# Fitting a small binder to a response regulator: strand, oily patch and charged rim

## The chemical problem

The target is a response regulatory domain-containing protein, and domains of this family typically receive the phosphate signal in bacterial two-component systems. The site considered here mixes very different surfaces within a short distance. A strand, Gly124 to Ala127, offers backbone as well as small side chains. Near it lie the oily side chains of Ile130, Leu133, Met134 and Ile138. Charged groups stand among them: Arg118, Asp123, Asp131 and Glu137. A binder has to cover the oily part without burying unpaired charge, and still answer the charges it meets.

Everything below, structures and effects alike, is calculated from modelled interfaces; no experiment has tested any of it.

Target sequence: MHERTFTPTRSCVWTAARFAAHSMPPRVLVVDDFIDSADALAAFLATSGFDTRVAYNGCDALKVANEWHPDSVVLDIAMPGVSGLAVARTLRESPGTACVPLLAYTAYETGDNYAELRAGGFDGVCAKPIDPLMVVEILTTLLAMPALRRGYYHS

The binder is a 90-residue miniprotein. The model finds no trustworthy placement for the starting version on the target, so its contacts can't be listed at first.

Starting binder: PSEEELAKEQLLAILRALKKLAEEGALLGIELGKNMRLIVEINTENMTEKQREILEEIERLFREAAESGRFTVTIVYKDGIGTFEARFVQ

## Strand 2, strand 4 and the first helix

The first round makes one replacement, Arg37Trp, in the binder's strand 2. It exchanges a long positive side chain for a broad aromatic one. The Arg37Trp variant is predicted to bind the target about as well as the starting design, which remains the current lead. The variant has no reliable placement either, so the contacts offer no explanation.

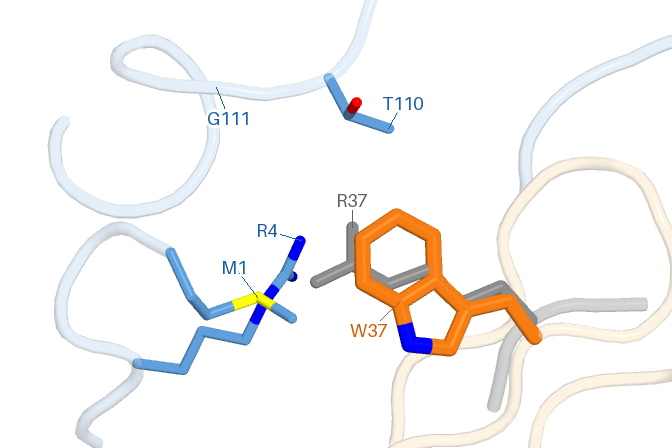
Arg37Trp in close-up, with the old side chain gray, the new one orange and the target's Met1, Arg4, Thr110 and Gly111 blue. Throughout, dashed lines are the polar contacts of just the one model drawn; the text goes by what most predictions agree on, which may be fewer bonds.

The second round pairs Asp79Gln, in a loop, with Ile81Arg, in strand 4. One removes a negative charge and the other puts a positive charge in place of an oily side chain. After Asp79Gln and Ile81Arg, the binder is expected to hold on to the target about as tightly as the current lead does, and the lead is unchanged. With both versions still unplaced, nothing can be said about why.

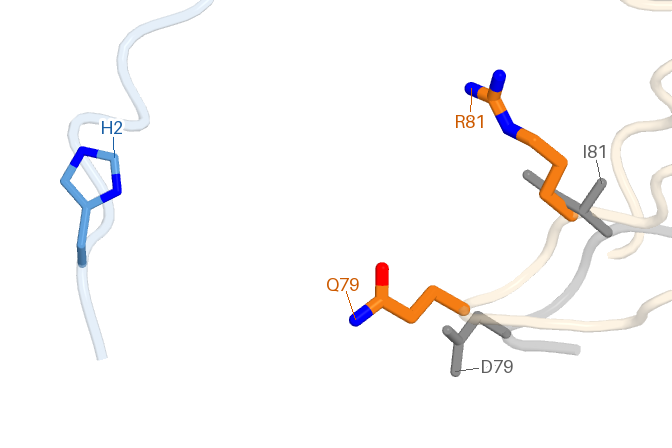
Asp79Gln and Ile81Arg in close-up, with the target's His2.

The third round turns to helix 1 with Leu15Thr and Ala22Gln, both of which make the helix more polar. Leu15Thr and Ala22Gln in the binder: likely a poorer binder than the current lead, so neither is kept. Lost oily surface is a plausible cause, but no contacts are available to support it, and the two changes can't be separated.

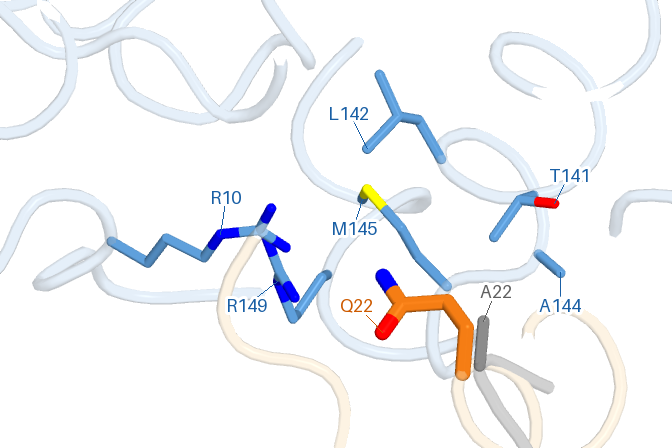
Ala22Gln in close-up, with the target's Arg10, Thr141, Leu142, Ala144, Met145 and Arg149.

## The first strand

Gly33Ala adds a single methyl group in the binder's strand 1. What is assessed is binding to the target, and this variant is predicted to bind more strongly than the current lead. It becomes the new lead, and the model now places the binder with some confidence. Ala33 itself only grazes the target's Ala127. That contact is too slight to account for the gain; alanine's lower flexibility compared with glycine may contribute.

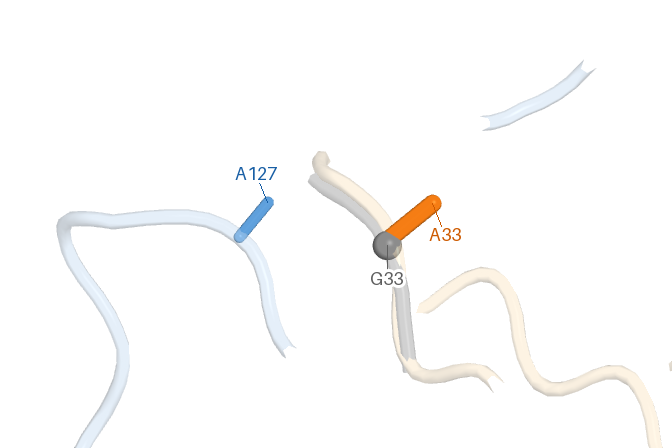
Gly33Ala in close-up, with the old binder laid onto the new pose and the target's Ala127 shown.

Next comes Leu32Gln, one position earlier. In the current lead, the backbone of Leu32 hydrogen-bonds with the backbone of the target's Val125 and Ala127, while its side chain sits against Ile130, Met134 and Ile138. Modelled in complex with the target, the Leu32Gln variant is seemingly a weaker binder, and the lead stays. The trusted placement disappears. A polar amide is probably a poor match for three oily neighbours.

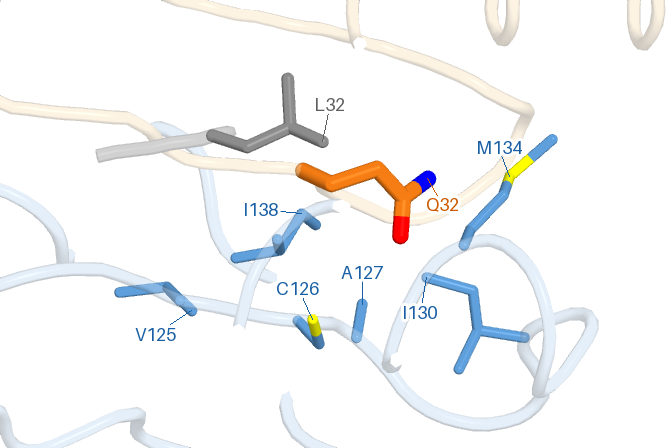
Leu32Gln in close-up, with the target's Val125, Cys126, Ala127, Ile130, Met134 and Ile138.

Glu31Asp shortens an acidic side chain. Glu31 hydrogen-bonds to the target's Thr110 and to the backbone of Gly111, and it also lies against Tyr114 and Val125. What Glu31Asp does to predicted binding is leave it much as it is, so the lead doesn't change. The pose shifts: Asp31 still meets Tyr114 and Val125, but now forms a salt bridge with Arg118 and a hydrogen bond to the backbone of Val125. One set of polar partners seems to replace another at little net cost.

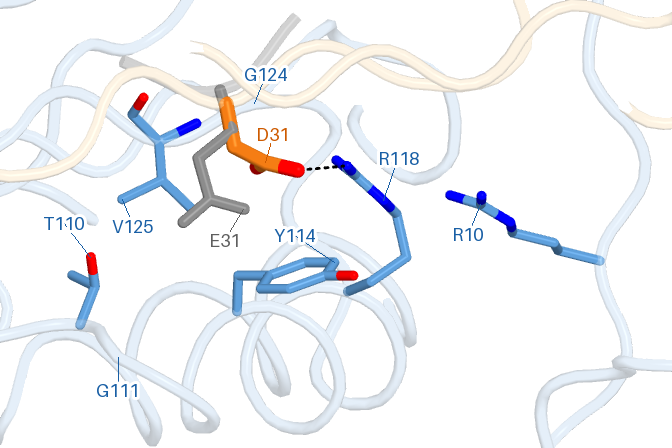
Glu31Asp in close-up, with the target's Arg10, Thr110, Gly111, Tyr114, Arg118, Gly124 and Val125.

Another round combines Glu23Lys, in helix 1, with Ile30Val, in strand 1. Glu23 rests against the target's Ala144. Ile30 pairs backbone to backbone with Val125 and lays its side chain on Thr141. The Glu23Lys and Ile30Val variant is predicted to bind the target worse than the current lead, which is retained. No dependable pose remains. The charge reversal at 23 and the smaller side chain at 30 are both possible causes, and this round can't tell them apart.

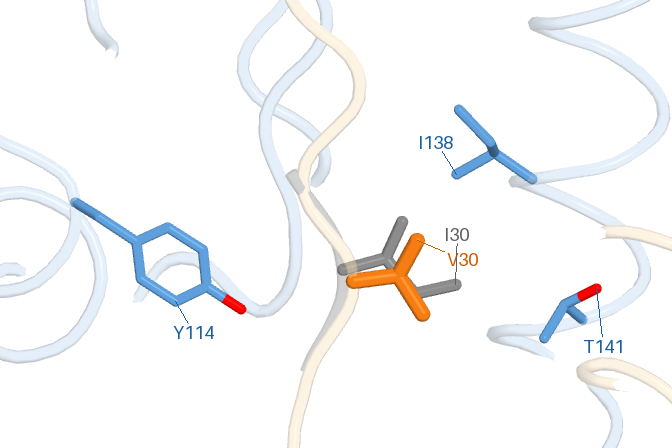
Ile30Val in close-up, with the variant laid onto the earlier design's pose and the target's Tyr114, Ile138 and Thr141 shown.

Glu31Phe returns to position 31, where the lead still has the glutamate that bonds to Thr110 and Gly111 and touches Tyr114 and Val125. After Glu31Phe, the binder is expected to hold on to the target about as tightly as the current lead does, and the lead stands. In a shifted pose, Phe31 covers Tyr114, Arg118, Gly124 and Val125, and the binder's Glu41 gains a hydrogen bond to Tyr114. The wider aromatic contact may roughly offset the lost polar bonds.

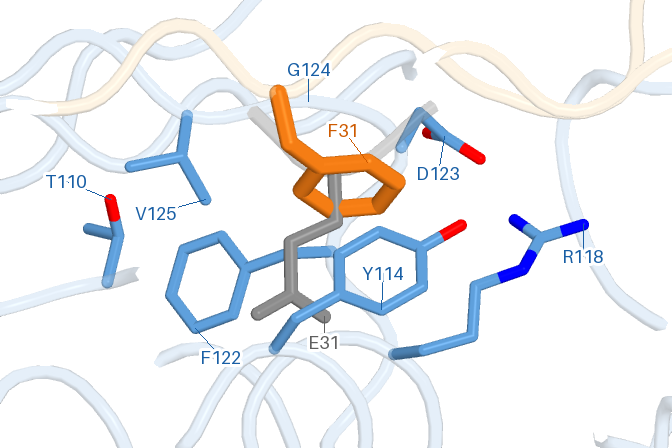
Glu31Phe in close-up, with the target's Thr110, Tyr114, Arg118, Phe122, Asp123, Gly124 and Val125.

## Strand 3, then helix and strand together

Thr74Leu swaps a small polar residue for an oily one in strand 3, at a position with no lasting contact to the target. Thr74Leu in the binder: likely a poorer binder than the current lead, and it is set aside. The modelled pose is no longer reliable. Since Thr74 wasn't touching the target, the interface doesn't explain the loss.

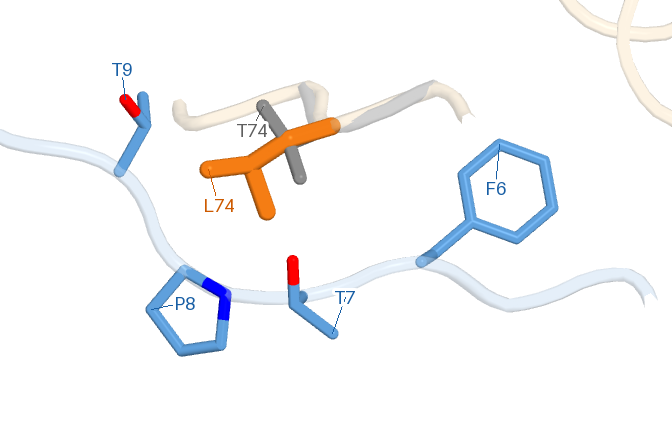
Thr74Leu in close-up, with the variant laid onto the earlier design's pose and the target's Phe6, Thr7, Pro8 and Thr9 shown.

The following round makes four conservative replacements at once: Arg16Lys, Glu23Asp, Leu32Ile and Glu67Asp. Arg16 packs against the target's Glu137 and forms a salt bridge with it. Glu23 touches Ala144, and Leu32 has the backbone pairing and oily contacts already described. Glu67, in helix 2, has no stable partner. Judged on binding to the target, this variant is predicted to bind far less strongly than the current lead, which is kept. The placement is lost. Each replacement preserves charge or oiliness, so differences in size and shape may matter, but no single change can be blamed.

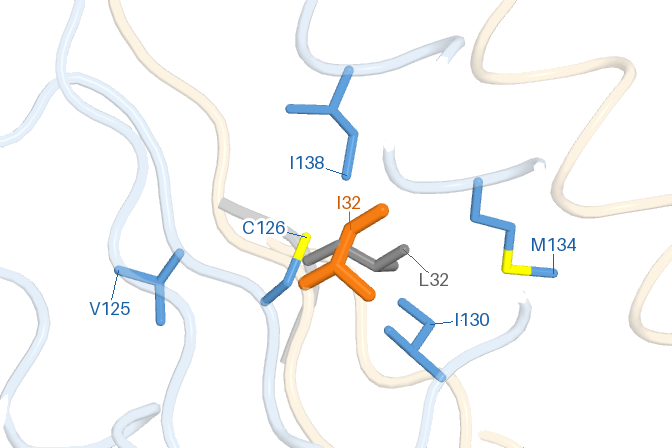
Leu32Ile in close-up, with the target's Val125, Cys126, Ile130, Met134 and Ile138.

## The start of strand 1 and its neighbours

Gly29Trp and Glu31Leu are made together. Gly29 lightly brushes the target's Tyr114, Arg118 and Asp123; Glu31 has its bonds to Thr110 and the backbone of Gly111, plus contact with Tyr114 and Val125. Modelled in complex with the target, the Gly29Trp and Glu31Leu variant is seemingly a much stronger binder, and it becomes the current lead. The pose shifts. Trp29 now packs against Arg118, Asp123 and Val125, and its side chain hydrogen-bonds to the backbone of Phe122. Leu31 keeps Tyr114 and Val125 but gives up the polar bonds. A large aromatic surface in place of a bare glycine probably helps, though the pair was never split.

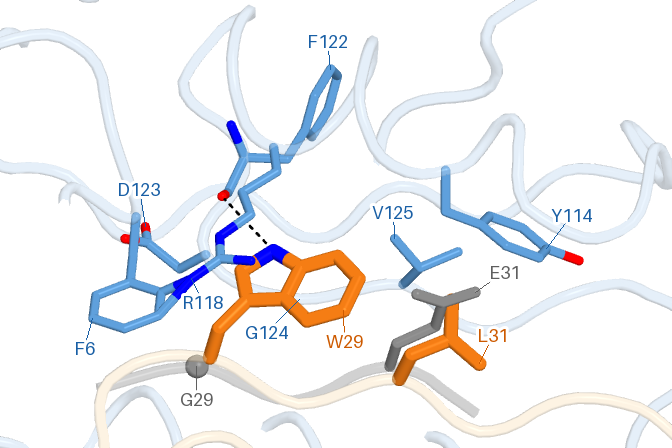
Gly29Trp and Glu31Leu in close-up, with the target's Phe6, Tyr114, Arg118, Phe122, Asp123, Gly124 and Val125.

Four replacements follow: Lys19Glu, Ile30Ala, Leu31Phe and Ile81His. In the new lead, Lys19 lies on the target's Thr141. Ile30 pairs with the backbone of Val125 and packs on Ile138, Leu31 covers Tyr114 and Val125, and Ile81 has no steady contact. What this combination does to predicted binding is weaken it severely, so the lead is unchanged. No reliable pose survives. Trimming Ile30 to alanine removes oily surface that faced Ile138, a plausible contributor, but the four effects can't be untangled.

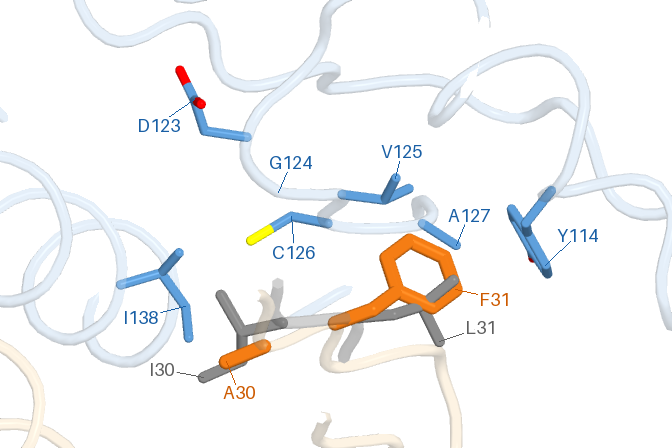
Leu31Phe and Ile30Ala in close-up, with the variant laid onto the earlier design's pose and the target's Tyr114, Asp123, Gly124, Val125, Cys126, Ala127 and Ile138 shown.

Thr72Glu places a negative charge in strand 3, at a position without a stable target contact. The Thr72Glu variant is predicted to bind the target better than the current lead, and it takes over that role. Glu72 makes no steady contact either, so the modelled interface leaves the improvement unexplained.

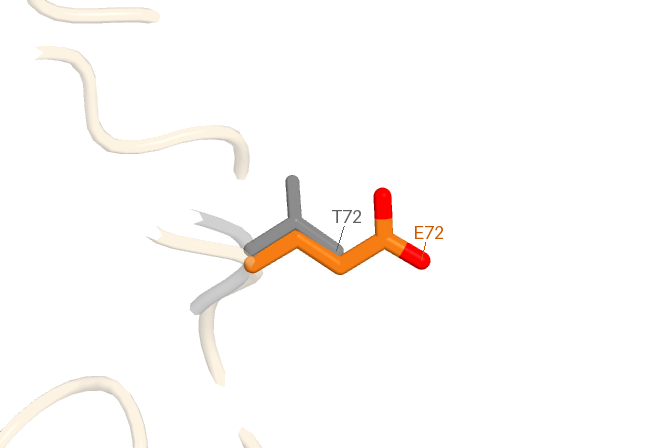
Thr72Glu in close-up, where no target residue is close enough to be drawn.

## The face of helix 1 and the turn after it

Leu12Glu puts a charge on helix 1, where Leu12 packs against the target's Leu133 and Met134. After Leu12Glu, the binder is expected to hold on to the target more loosely than the current lead does, and the lead stays. Glu12 finds no lasting partner. Lys8 and Leu11 lose their contact with Met134, and Leu15 loses Glu137, although Trp29 gains Tyr114. An acid is probably ill suited to this oily patch.

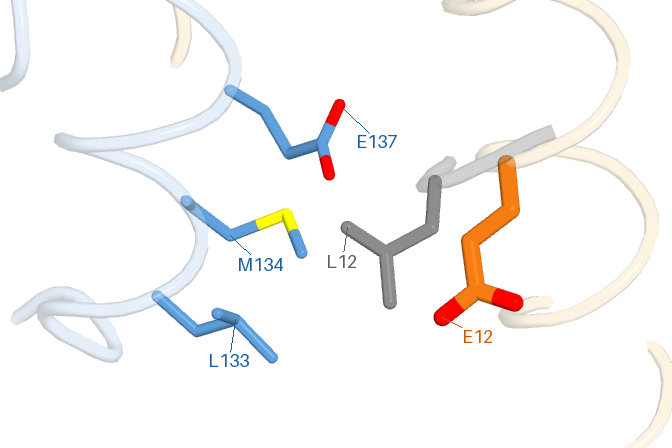
Leu12Glu in close-up, with the target's Leu133, Met134 and Glu137.

The next round brings Lys19Arg, Leu28Pro, Lys34Ala and Met36Gln together. Lys19 packs on the target's Thr140 and Thr141, Leu28 on Met145. Lys34 forms a salt bridge with Glu109, and Met36 has no steady contact. Lys19Arg, Leu28Pro, Lys34Ala and Met36Gln in the binder: likely a better binder than the current lead, and all four are carried forward. The pose shifts. Arg19 keeps both threonines, Pro28 moves to Thr141, Ala34 just reaches Ala127 and Pro129, and Gln36 remains without a partner. Elsewhere, Ala22 meets Thr141, Leu27 meets Leu142, and the backbone of Glu23 hydrogen-bonds to Arg18. These added contacts may outweigh the lost salt bridge, but the gain belongs to the set.

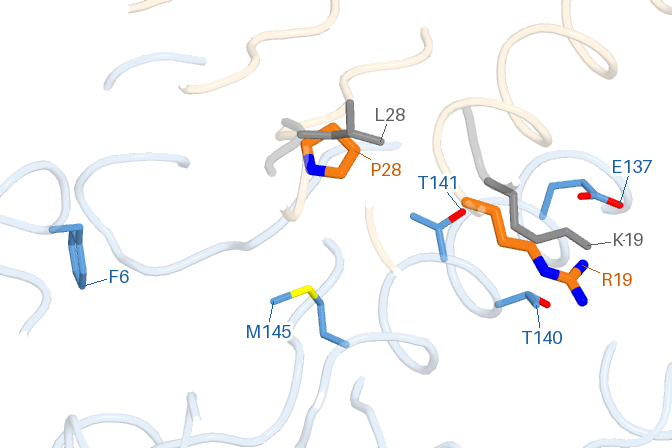
Lys19Arg and Leu28Pro in close-up, with the target's Phe6, Glu137, Thr140, Thr141 and Met145.

Lys8His changes a residue near the start of helix 1. Lys8 forms a salt bridge with the target's Asp131 and packs on Met134. In terms of binding to the target, the variant is predicted to bind about as strongly as the current lead, which is kept. His8 hydrogen-bonds to Asp131 and still covers Met134, while the backbone bond from Glu23 to Arg18 disappears. Histidine probably suffices because it keeps both a polar link and nonpolar contact.

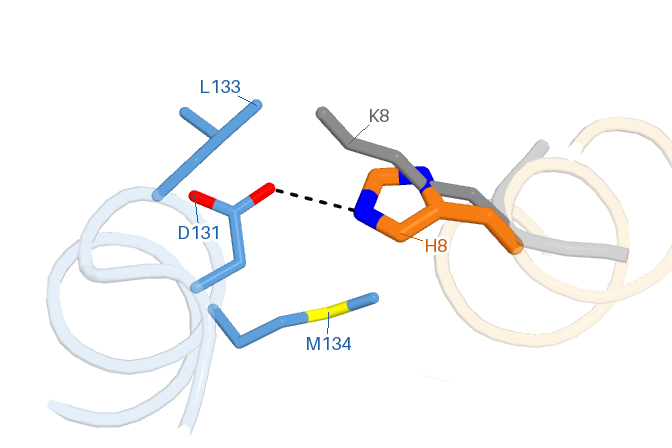
Lys8His in close-up, with the target's Asp131, Leu133 and Met134.

Lys8Thr tests a shorter, uncharged side chain in the same place, against the same Asp131 and Met134 contacts. Modelled in complex with the target, the Lys8Thr variant is seemingly a weaker binder, and the lead holds. Thr8 still touches Met134 but has no bond to Asp131. The Glu23 backbone bond is lost here too, as it was with histidine, so the missing link to Asp131 is the likelier reason.

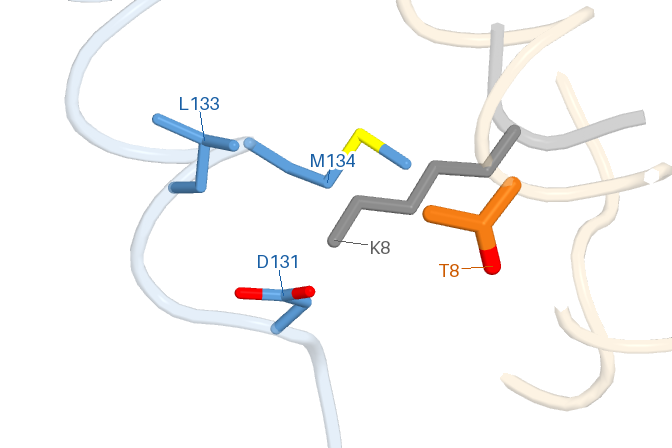
Lys8Thr in close-up, with the target's Asp131, Leu133 and Met134.

Leu18Val trims an oily residue in helix 1 that merely grazes the target's Thr141. What Leu18Val does to predicted binding is weaken it, so the current lead is retained. Val18 grazes Thr141 just as before, and Arg19 gains a salt bridge with Glu137. Against that, Leu12 loses Glu137, Ala22 loses Thr141, and the Glu23 backbone bond to Arg18 goes. The smaller side chain may disturb how its neighbours sit, though its own contact doesn't show this.

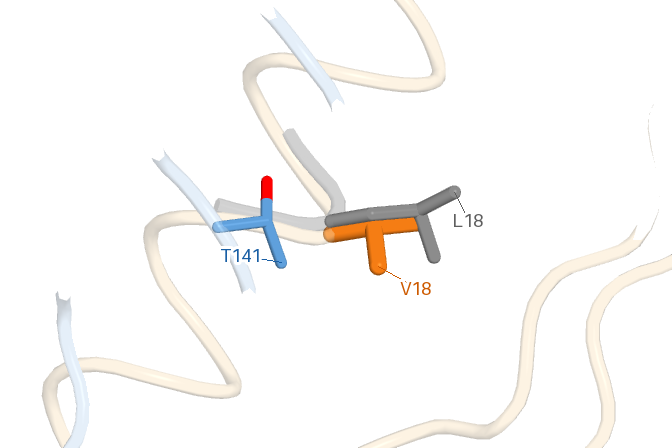
Leu18Val in close-up, with the target's Thr141.

## The assembled interface

The best design overall is therefore the one carrying Gly33Ala, Gly29Trp, Glu31Leu, Thr72Glu, Lys19Arg, Leu28Pro, Lys34Ala and Met36Gln. It is predicted to bind far better than the starting binder, and its modelled interface is a confident one.

Final binder: PSEEELAKEQLLAILRALRKLAEEGALPWILLAANQRLIVEINTENMTEKQREILEEIERLFREAAESGRFEVTIVYKDGIGTFEARFVQ

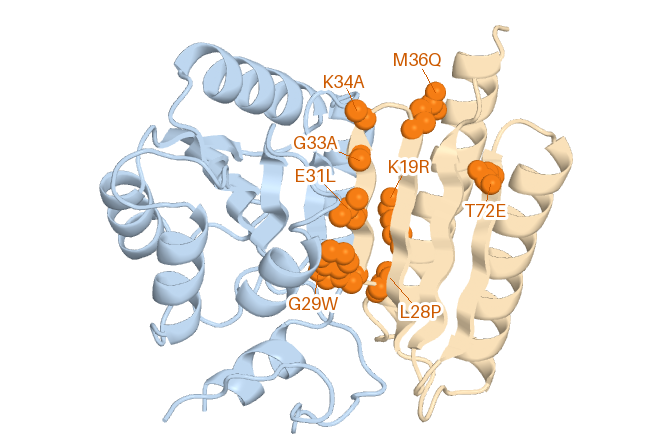
The whole final complex, with the target pale blue, the binder pale orange and the side chains that differ from the start as orange spheres.

## What this target wants from a binder

The predictions favor a binder that meets the target with one strand and one helix. In the strand, positions 30 and 32 pair with the backbone of the target's Val125, and 32 also with Ala127, while their side chains face oily residues. Position 32 favors leucine: glutamine alone is predicted to cost binding, and isoleucine appeared only in a losing set. Position 30 seems to want a full-sized oily side chain, though valine and alanine were tried only alongside other changes.

At 29, a tryptophan that spans Arg118, Asp123 and Val125 looks well suited, with the caveat that it arrived together with Leu31. Position 31 is more forgiving, since aspartate and phenylalanine each performed about as well as glutamate when tried alone.

On the helix, position 12 favors an oily residue against Leu133 and Met134, and a negative charge there is best avoided. Position 8 favors a side chain that can both bond to Asp131 and cover Met134, as lysine and histidine do and threonine does not. Leucine is preferred to valine at 18. Arginine at 16 and at 19 fits the modelled contacts with Glu137 and with Thr140 and Thr141, but neither position was tested in isolation.

Finally, residues away from the interface deserve care. Thr74Leu is predicted to harm binding and Thr72Glu to help it, and neither effect can be read from contacts with the target.